Client: The target is the HxlR family transcriptional regulator from Actinomycetospora cinnamomea.

Target sequence: MHYVVGDAQCGGFQRVLEFIGRRWAGAVLLAGAEGARRFTQYRNLVPGISDRMLAQRLKELEAYGLLRREVVPSTPVLIRYTPSPNGQELIRALQPLIAWSARRLEQEPQGDDCRCAAAPSAPRDS

Starting nanobody: EVQLVESGGGVVQPGGSLRLSCVASRIISRFFSMAWYRQTPGNQRDWLATISSRGNTIYADSVKGRFTVSRDNAKNTVYLQMNSLRPEDTALYYCRDGFYGYWGQGTLVTVSS

Modelled complex:
């Protein structure tokens, strides 16, 4: 079986690659798949991201339709960001690529420090 | 070749403690997050905690302060330390990898007087 890539311009493939390739975008989406819902949970799973950048990425992911924003009526009001069905489909579609990249890291000589299995490089203990 | 194996379940009295283990593949344990879930009969699996490949953690409100997730990447193992156990913690406990989202067979925890 061979894979056919449709018209990338018409199918939006280039746009998806550019969007998910923005700093932190993939990491924030994956944090949602890993159980994050509240802002602080996302921040804890994406070390090194600023609050401003996290708020921006969550808003962008919601606007793109990959996360849903839910307001839970409570005291105080809770805001949750949950992967949408489209977000879940994208995460599944990315898994072969993530597996391919992880296998490459497993095959490489010792010495490389990968801190980006689910996120871009981030400062350690600051 | 083993993807995910949970162990450490058992019977414990209320107020007691248990530590669960989950052994994963080297790639999963080095590069991907791991999560703990639990399930009672007739219910969906409930998320409890996630630990990133670098050790950052998040917890469900129902277990925060009582349960602690940790990892030992040299042993390809993630742990769930459960303290102050209650009868409502009785469940089948699963780990889930952040890569494929596969489940193990689970390990049973029973909290009874």

Consultant: All the structures and binding effects we discuss are computed predictions, not measurements.

Client: Numbering sequentially along each chain, how does the binder's Asn56→Gly + Phe99→Tyr affect the favourability of binding?

Consultant: It is predicted to change little, so the starting design remains the incumbent. In CDR2, Gly56 loses target Pro47, but the pose shifts and binder Arg54 takes over that contact. In CDR3, Tyr99 trades packing against target Ile98 for Gln95. The exchanges may cancel.

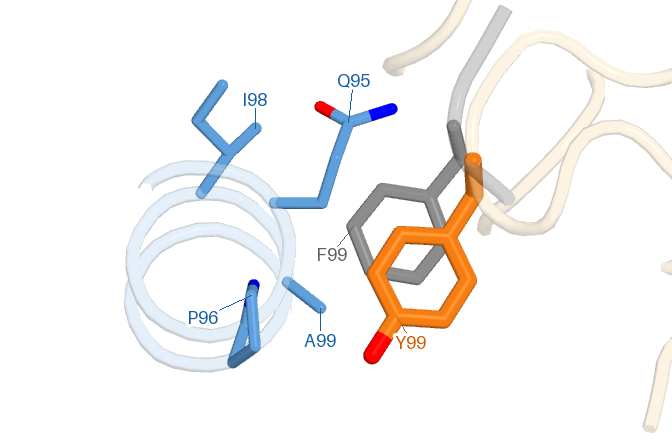
Phe99→Tyr near target Gln95, Ile98 and Ala99, with the old side chain gray, the new orange and target residues blue. Only one of the repeated predictions is pictured each time, with dashes for its possible hydrogen bonds; a bond that most other predictions lack is treated as absent in the text.

Client: Does Arg54→Ile reduce affinity?

Consultant: No, predicted affinity is similar, and the incumbent stays. Arg54 has no steady partner, whereas isoleucine rests against target Pro47. Binder Asn56 leaves that proline for a hydrogen bond to target Asn44's backbone, so contacts seem mostly redistributed.

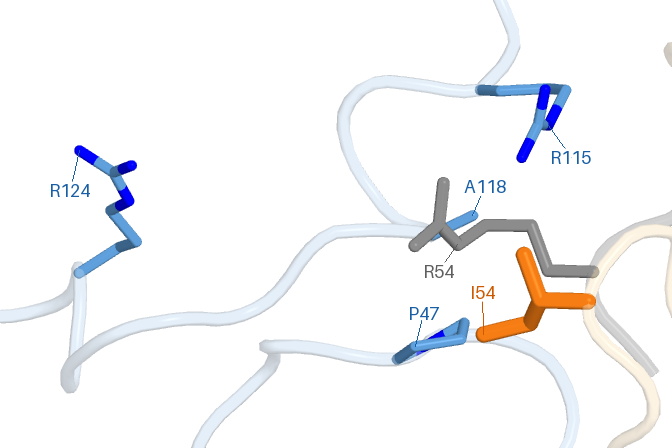
Arg54→Ile near target Pro47.

Client: Is Arg30→Thr + Ser33→Lys + Asn56→Thr + Phe99→His a stronger binder?

Consultant: No, it is predicted to be weaker, with no reliable pose. It removes Arg30's salt bridge to target Glu106 and Ser33's hydrogen bond to target Glu34, but this design alone cannot apportion blame.

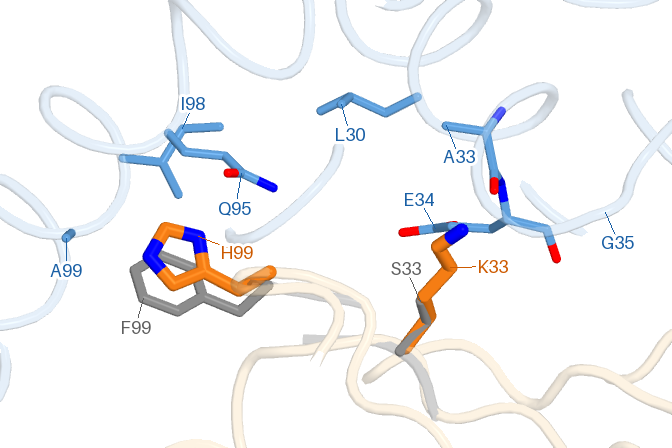
Phe99→His and Ser33→Lys laid onto the incumbent's pose, near target Glu34, Gln95 and Ile98.

Client: Judge Arg26→Lys + Thr50→Ile + Asn56→Lys + Tyr59→Phe: does binding drop?

Consultant: Yes, predicted binding drops, and the binder's placement becomes uncertain. Thr50 in CDR2 hydrogen-bonds to target Glu34's backbone, which an isoleucine side chain cannot do. That is one possible cause among several.

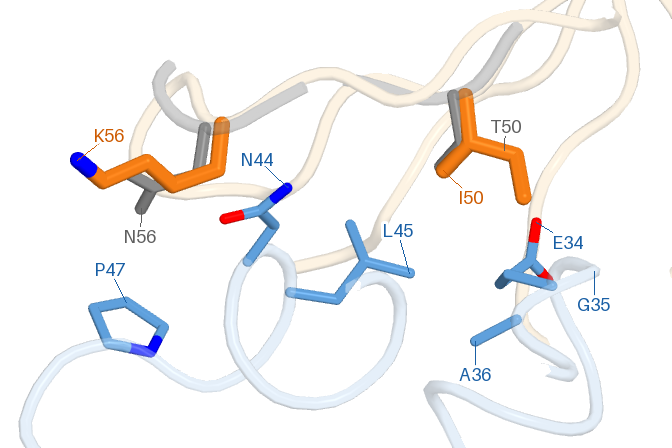
Thr50→Ile and Asn56→Lys near target Glu34, Asn44 and Pro47.

Client: How does Ser33→Lys alone affect the favourability of binding?

Consultant: It goes down in the prediction, leaving no dependable pose. Lysine looks a natural partner for target Glu34, but its long, charged side chain may not fit where CDR1's small serine makes its hydrogen bond.

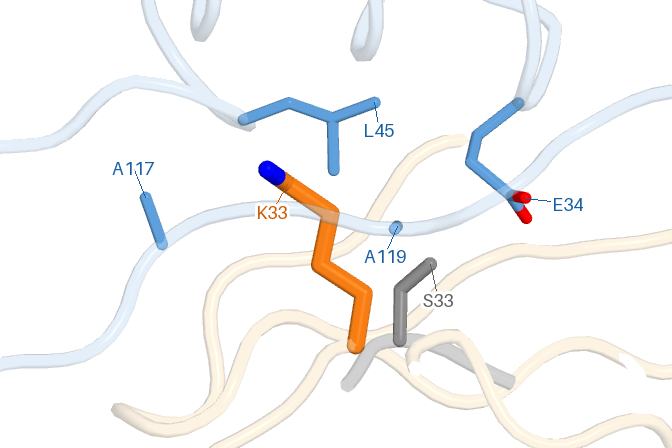
Ser33→Lys near target Glu34 and Leu45.

Client: Does Phe99→Leu reduce affinity?

Consultant: No, it raises predicted affinity, and this becomes the incumbent. Phenylalanine lies against target Ile98 and Ala99, with a backbone hydrogen bond to Gln95. Leucine instead packs against target Ile98 and Ala102, and binder Ile27 also reaches that alanine. A smaller aliphatic group may fit this nonpolar helix face better.

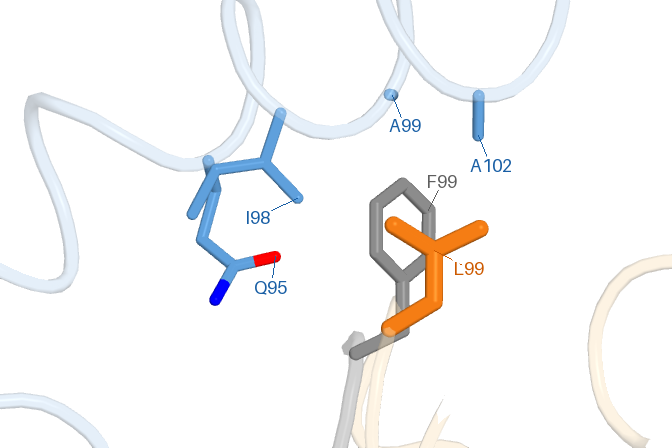
Phe99→Leu near target Ile98, Ala99 and Ala102.

Client: Does adding Tyr100→Arg make a stronger binder?

Consultant: No, it is expected to bind about as well, and is not kept. Either CDR3 residue only grazes the target. Binder Leu99 gains target Leu30, while binder Ile27 loses target Ala102.

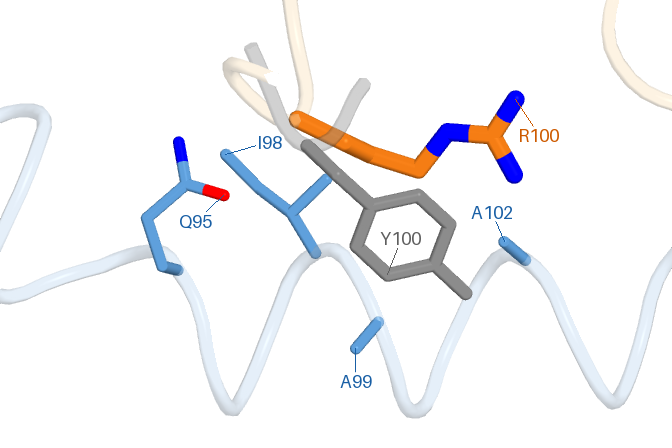
Tyr100→Arg near target Gln95, Ile98 and Ala102.

Client: Judge Phe31→Trp + Ile58→Trp + Tyr59→Asn + Leu99→Gln: does binding drop?

Consultant: Yes, predicted binding drops sharply, with no credible pose. Bulky tryptophans replace residues lying against target Leu105 and the patch around Leu45, and polar glutamine replaces the leucine on target Ile98. Crowding and lost hydrophobic contact could both contribute.

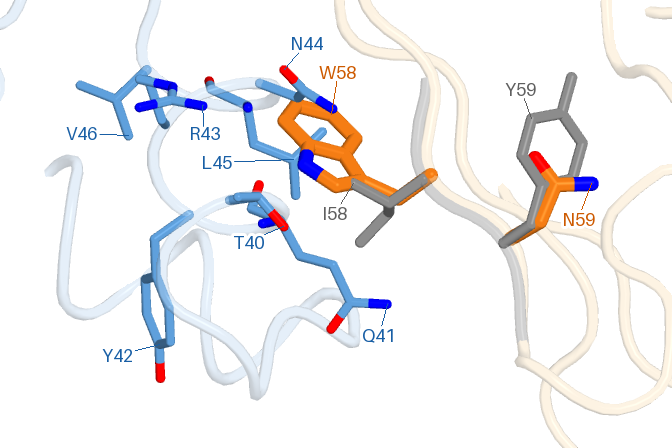
Ile58→Trp and Tyr59→Asn laid onto the incumbent's pose, near target Gln41, Asn44 and Leu45.

Client: How does Thr50→Ile + Arg54→Ser affect the favourability of binding?

Consultant: It is predicted to fall steeply, and the pose is unresolved. Arg54 only brushes target Pro47, whereas Thr50 bonds to target Glu34's backbone and touches Leu45. Losing threonine is the likelier cause, though it is not isolated here.

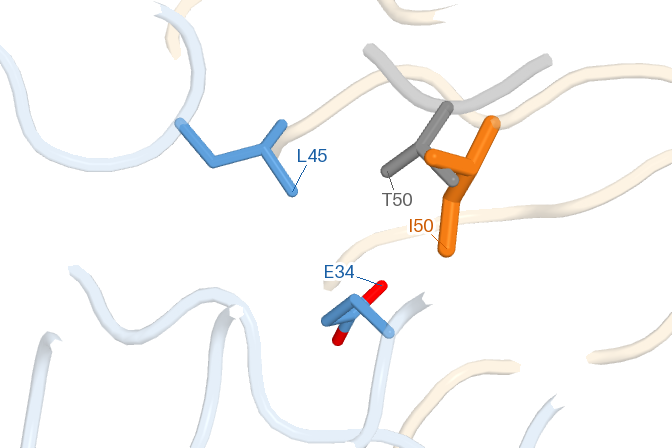
Thr50→Ile near target Glu34 and Leu45.

Client: Does Ile58→Leu reduce affinity?

Consultant: Yes, it greatly reduces predicted affinity, and no trustworthy pose emerges. In CDR2, Ile58 nestles against target Gly35, Ala36, Gln41 and Leu45. Leucine merely branches differently, and the contacts do not explain so large a loss.

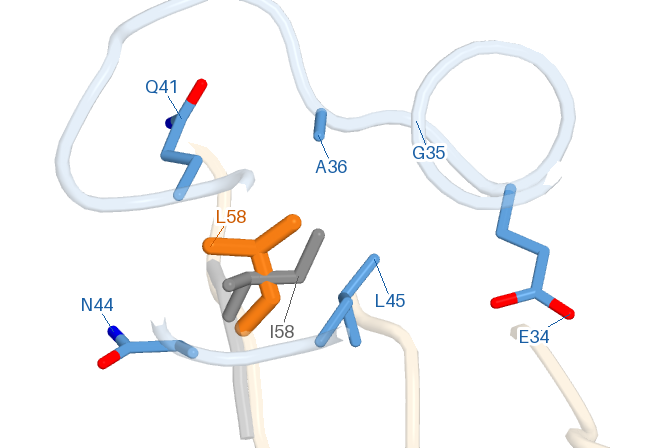
Ile58→Leu near target Gly35, Ala36, Gln41 and Leu45.

Client: Is Arg54→Tyr + Gly98→Ser a stronger binder?

Consultant: No, modelled binding is about equal, so the incumbent stands. Tyr54 settles against target Pro47, and Ser98 in CDR3 hydrogen-bonds to target Glu34. Both replace glancing contacts, yet bring no clear benefit.

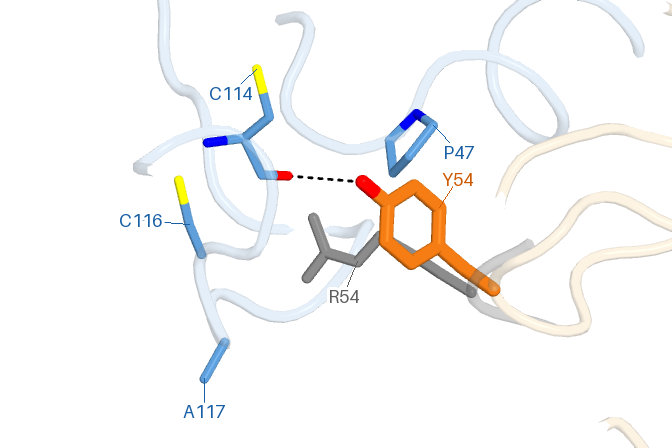
Arg54→Tyr near target Pro47.

Client: Judge Thr50→Asn: does binding drop?

Consultant: Yes, computed binding drops a long way, with no settled pose. Asparagine can form hydrogen bonds too, so polarity seems insufficient. Threonine's shape may be what lets it bond to target Glu34's backbone while touching Leu45.

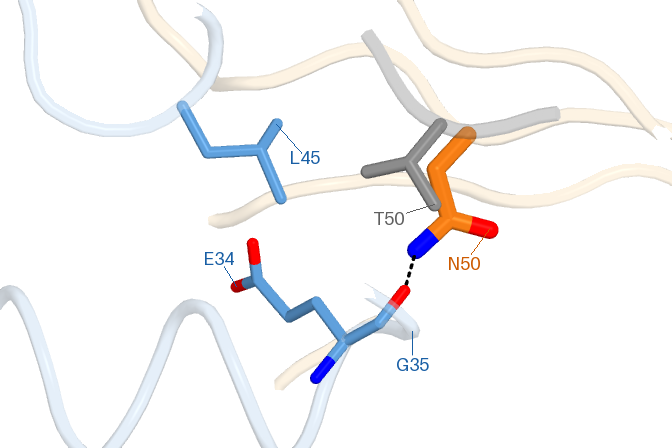
Thr50→Asn near target Glu34, Gly35 and Leu45.

Client: How does Ser33→Leu + Ile58→Leu affect the favourability of binding?

Consultant: It is predicted to rise greatly, and both mutations join the incumbent. Leu33 exchanges serine's hydrogen bond for packing against target Ala31, Glu34 and Leu45, while Leu58 keeps isoleucine's partners. The pose shifts: binder Phe32 moves from target Ala102 to Ala27 and Leu30, and framework Tyr37 bonds to target Ala33's backbone. Binder Ile27 and Phe31 lose their packing.

Since Ile58→Leu alone fares so badly, Leu33 probably drives the gain by filling a hydrophobic space. Whether it needs Leu58 is unknown.

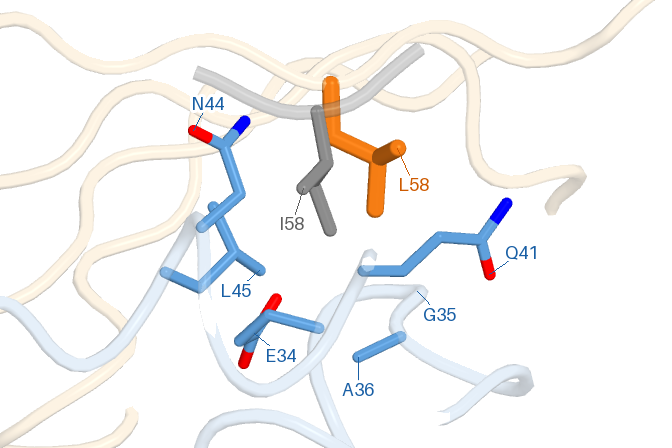
Ile58→Leu near target Gly35, Ala36, Gln41 and Leu45.

Client: Does Arg26→Asp + Ile28→Leu + Arg54→Ile + Tyr100→Arg reduce affinity?

Consultant: No, predicted affinity rises, and all four carry forward. The contacts do not explain why. In CDR1, Asp26 replaces a salt bridge to target Glu106 with a nearby like charge, and position 28 still has no steady partner. Ile54 keeps target Pro47, while Arg100 keeps target Ile98 and Ala99 but loses Ala102. No single mutation can take the credit.

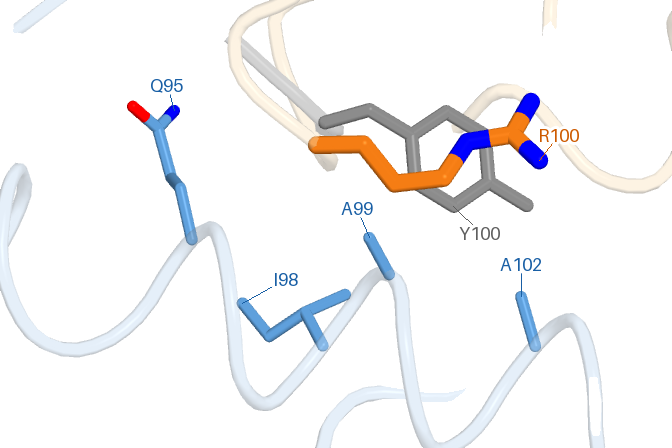
Tyr100→Arg near target Ile98, Ala99 and Ala102.

Client: Is Phe32→Met a stronger binder?

Consultant: No, it is modelled as weaker. Methionine fails to hold the ring's contacts with target Ala27 and Leu30, and binder Leu33 loses target Ala31. The rigid ring may brace CDR1 against this helix better than a flexible chain.

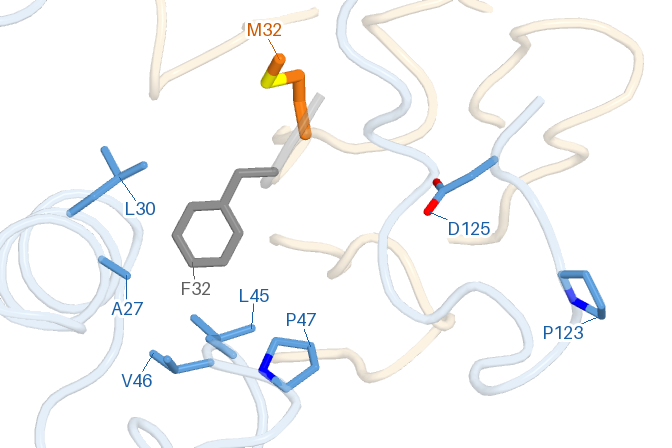
Phe32→Met near target Ala27 and Leu30.

Client: Judge Ile54→Asp + Gly101→Asn: does binding drop?

Consultant: Yes, predicted binding drops, although Asn101 in CDR3 makes fuller contact with target Gln95. Asp54 still meets target Pro47, but binder Ser52 no longer does. A charge against that nonpolar ring may be costly, though either mutation could be responsible.

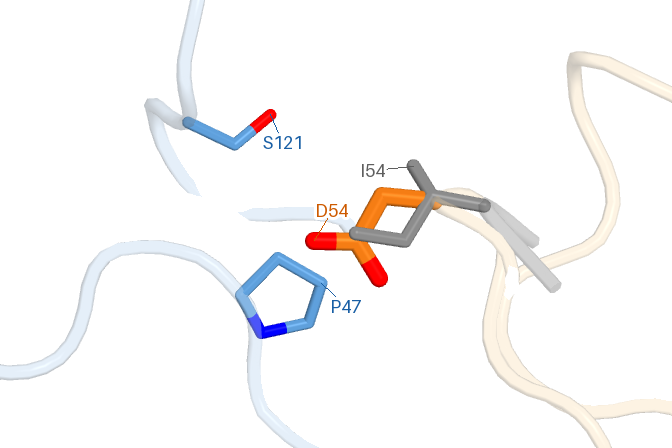
Ile54→Asp near target Pro47.

Client: How does Arg96→Thr affect the favourability of binding?

Consultant: It goes far down in the prediction. CDR3 loses its salt bridge to target Glu34, the pose shifts, and binder Phe32 and Leu33 lose contacts with target Ala27, Leu30 and Ala31. New packing elsewhere does not compensate, suggesting the bridge anchors the pose.

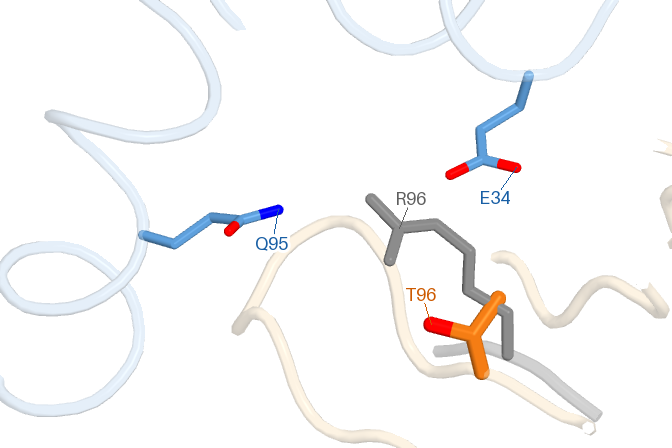
Arg96→Thr near target Glu34 and Gln95.

Client: Does Arg96→Lys reduce affinity?

Consultant: No, expected affinity is about the same, and the incumbent keeps arginine. Lysine preserves the salt bridge to target Glu34, suggesting that what matters is a positive charge with enough reach.

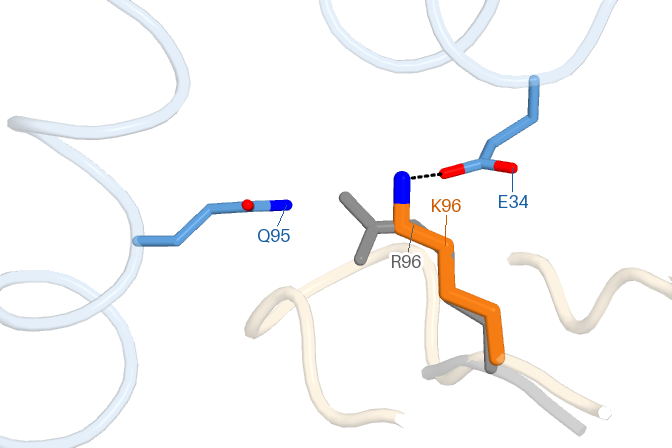
Arg96→Lys near target Glu34 and Gln95.

Client: Is Leu33→Phe + Asn56→Glu a stronger binder?

Consultant: No, it is predicted to be much weaker, with no reliable placement. Phenylalanine may overfill leucine's space beside target Ala31 and Leu45, and glutamate may forfeit asparagine's hydrogen bond to target Asn44's backbone. Their effects cannot be separated.

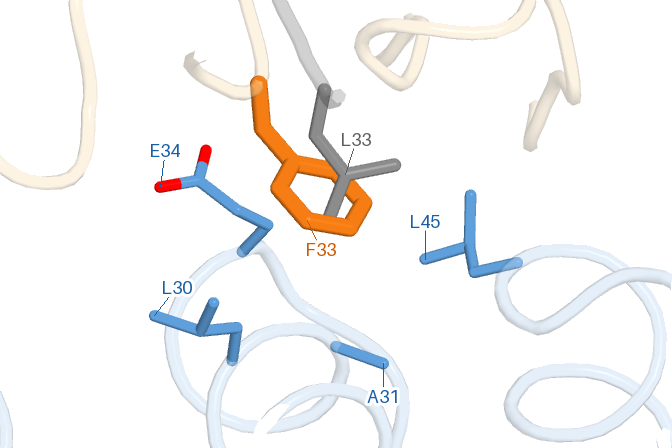
Leu33→Phe near target Ala31, Glu34 and Leu45.

Client: Which design is best overall?

Consultant: The incumbent with Arg26→Asp + Ile28→Leu + Ser33→Leu + Arg54→Ile + Ile58→Leu + Phe99→Leu + Tyr100→Arg. It is predicted to bind far better than the start, with a confidently modelled interface.

Its sequence: EVQLVESGGGVVQPGGSLRLSCVASDILSRFFLMAWYRQTPGNQRDWLATISSIGNTLYADSVKGRFTVSRDNAKNTVYLQMNSLRPEDTALYYCRDGLRGYWGQGTLVTVSS

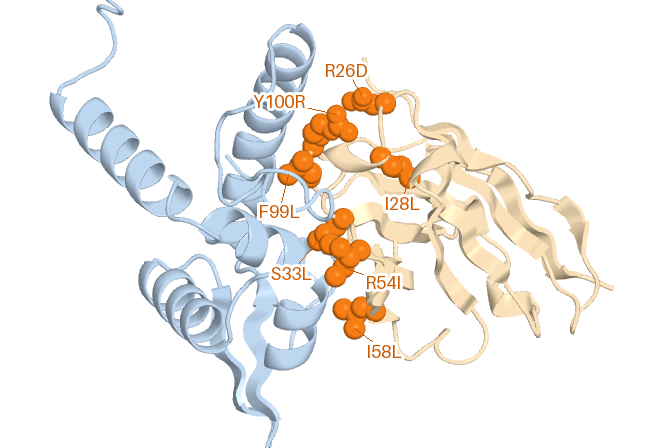
The whole final complex, with the target pale blue, the binder pale orange and side chains that differ from the start as orange spheres.

Client: What does this target want from a binder?

Consultant: The predictions favour polar partners for target Glu34: arginine or lysine at binder position 96 for its charge, and threonine at 50 for its backbone, alongside hydrogen bonds from framework Tyr37 and Trp47.

Around these, they favour well-fitted hydrophobic binder side chains: phenylalanine at 32 against target Ala27 and Leu30, leucine at 33 against target Ala31 and Leu45, and leucine at 99 against target Ile98. Binder positions 54 and 100 appear more tolerant.

In the binder, they argue against lysine at 33, methionine at 32, replacing Thr50, removing the charge at 96, and Leu58 without Leu33. Phenylalanine at 33 and acidic residues at 54 or 56 are also suspect, though each appears only in combination.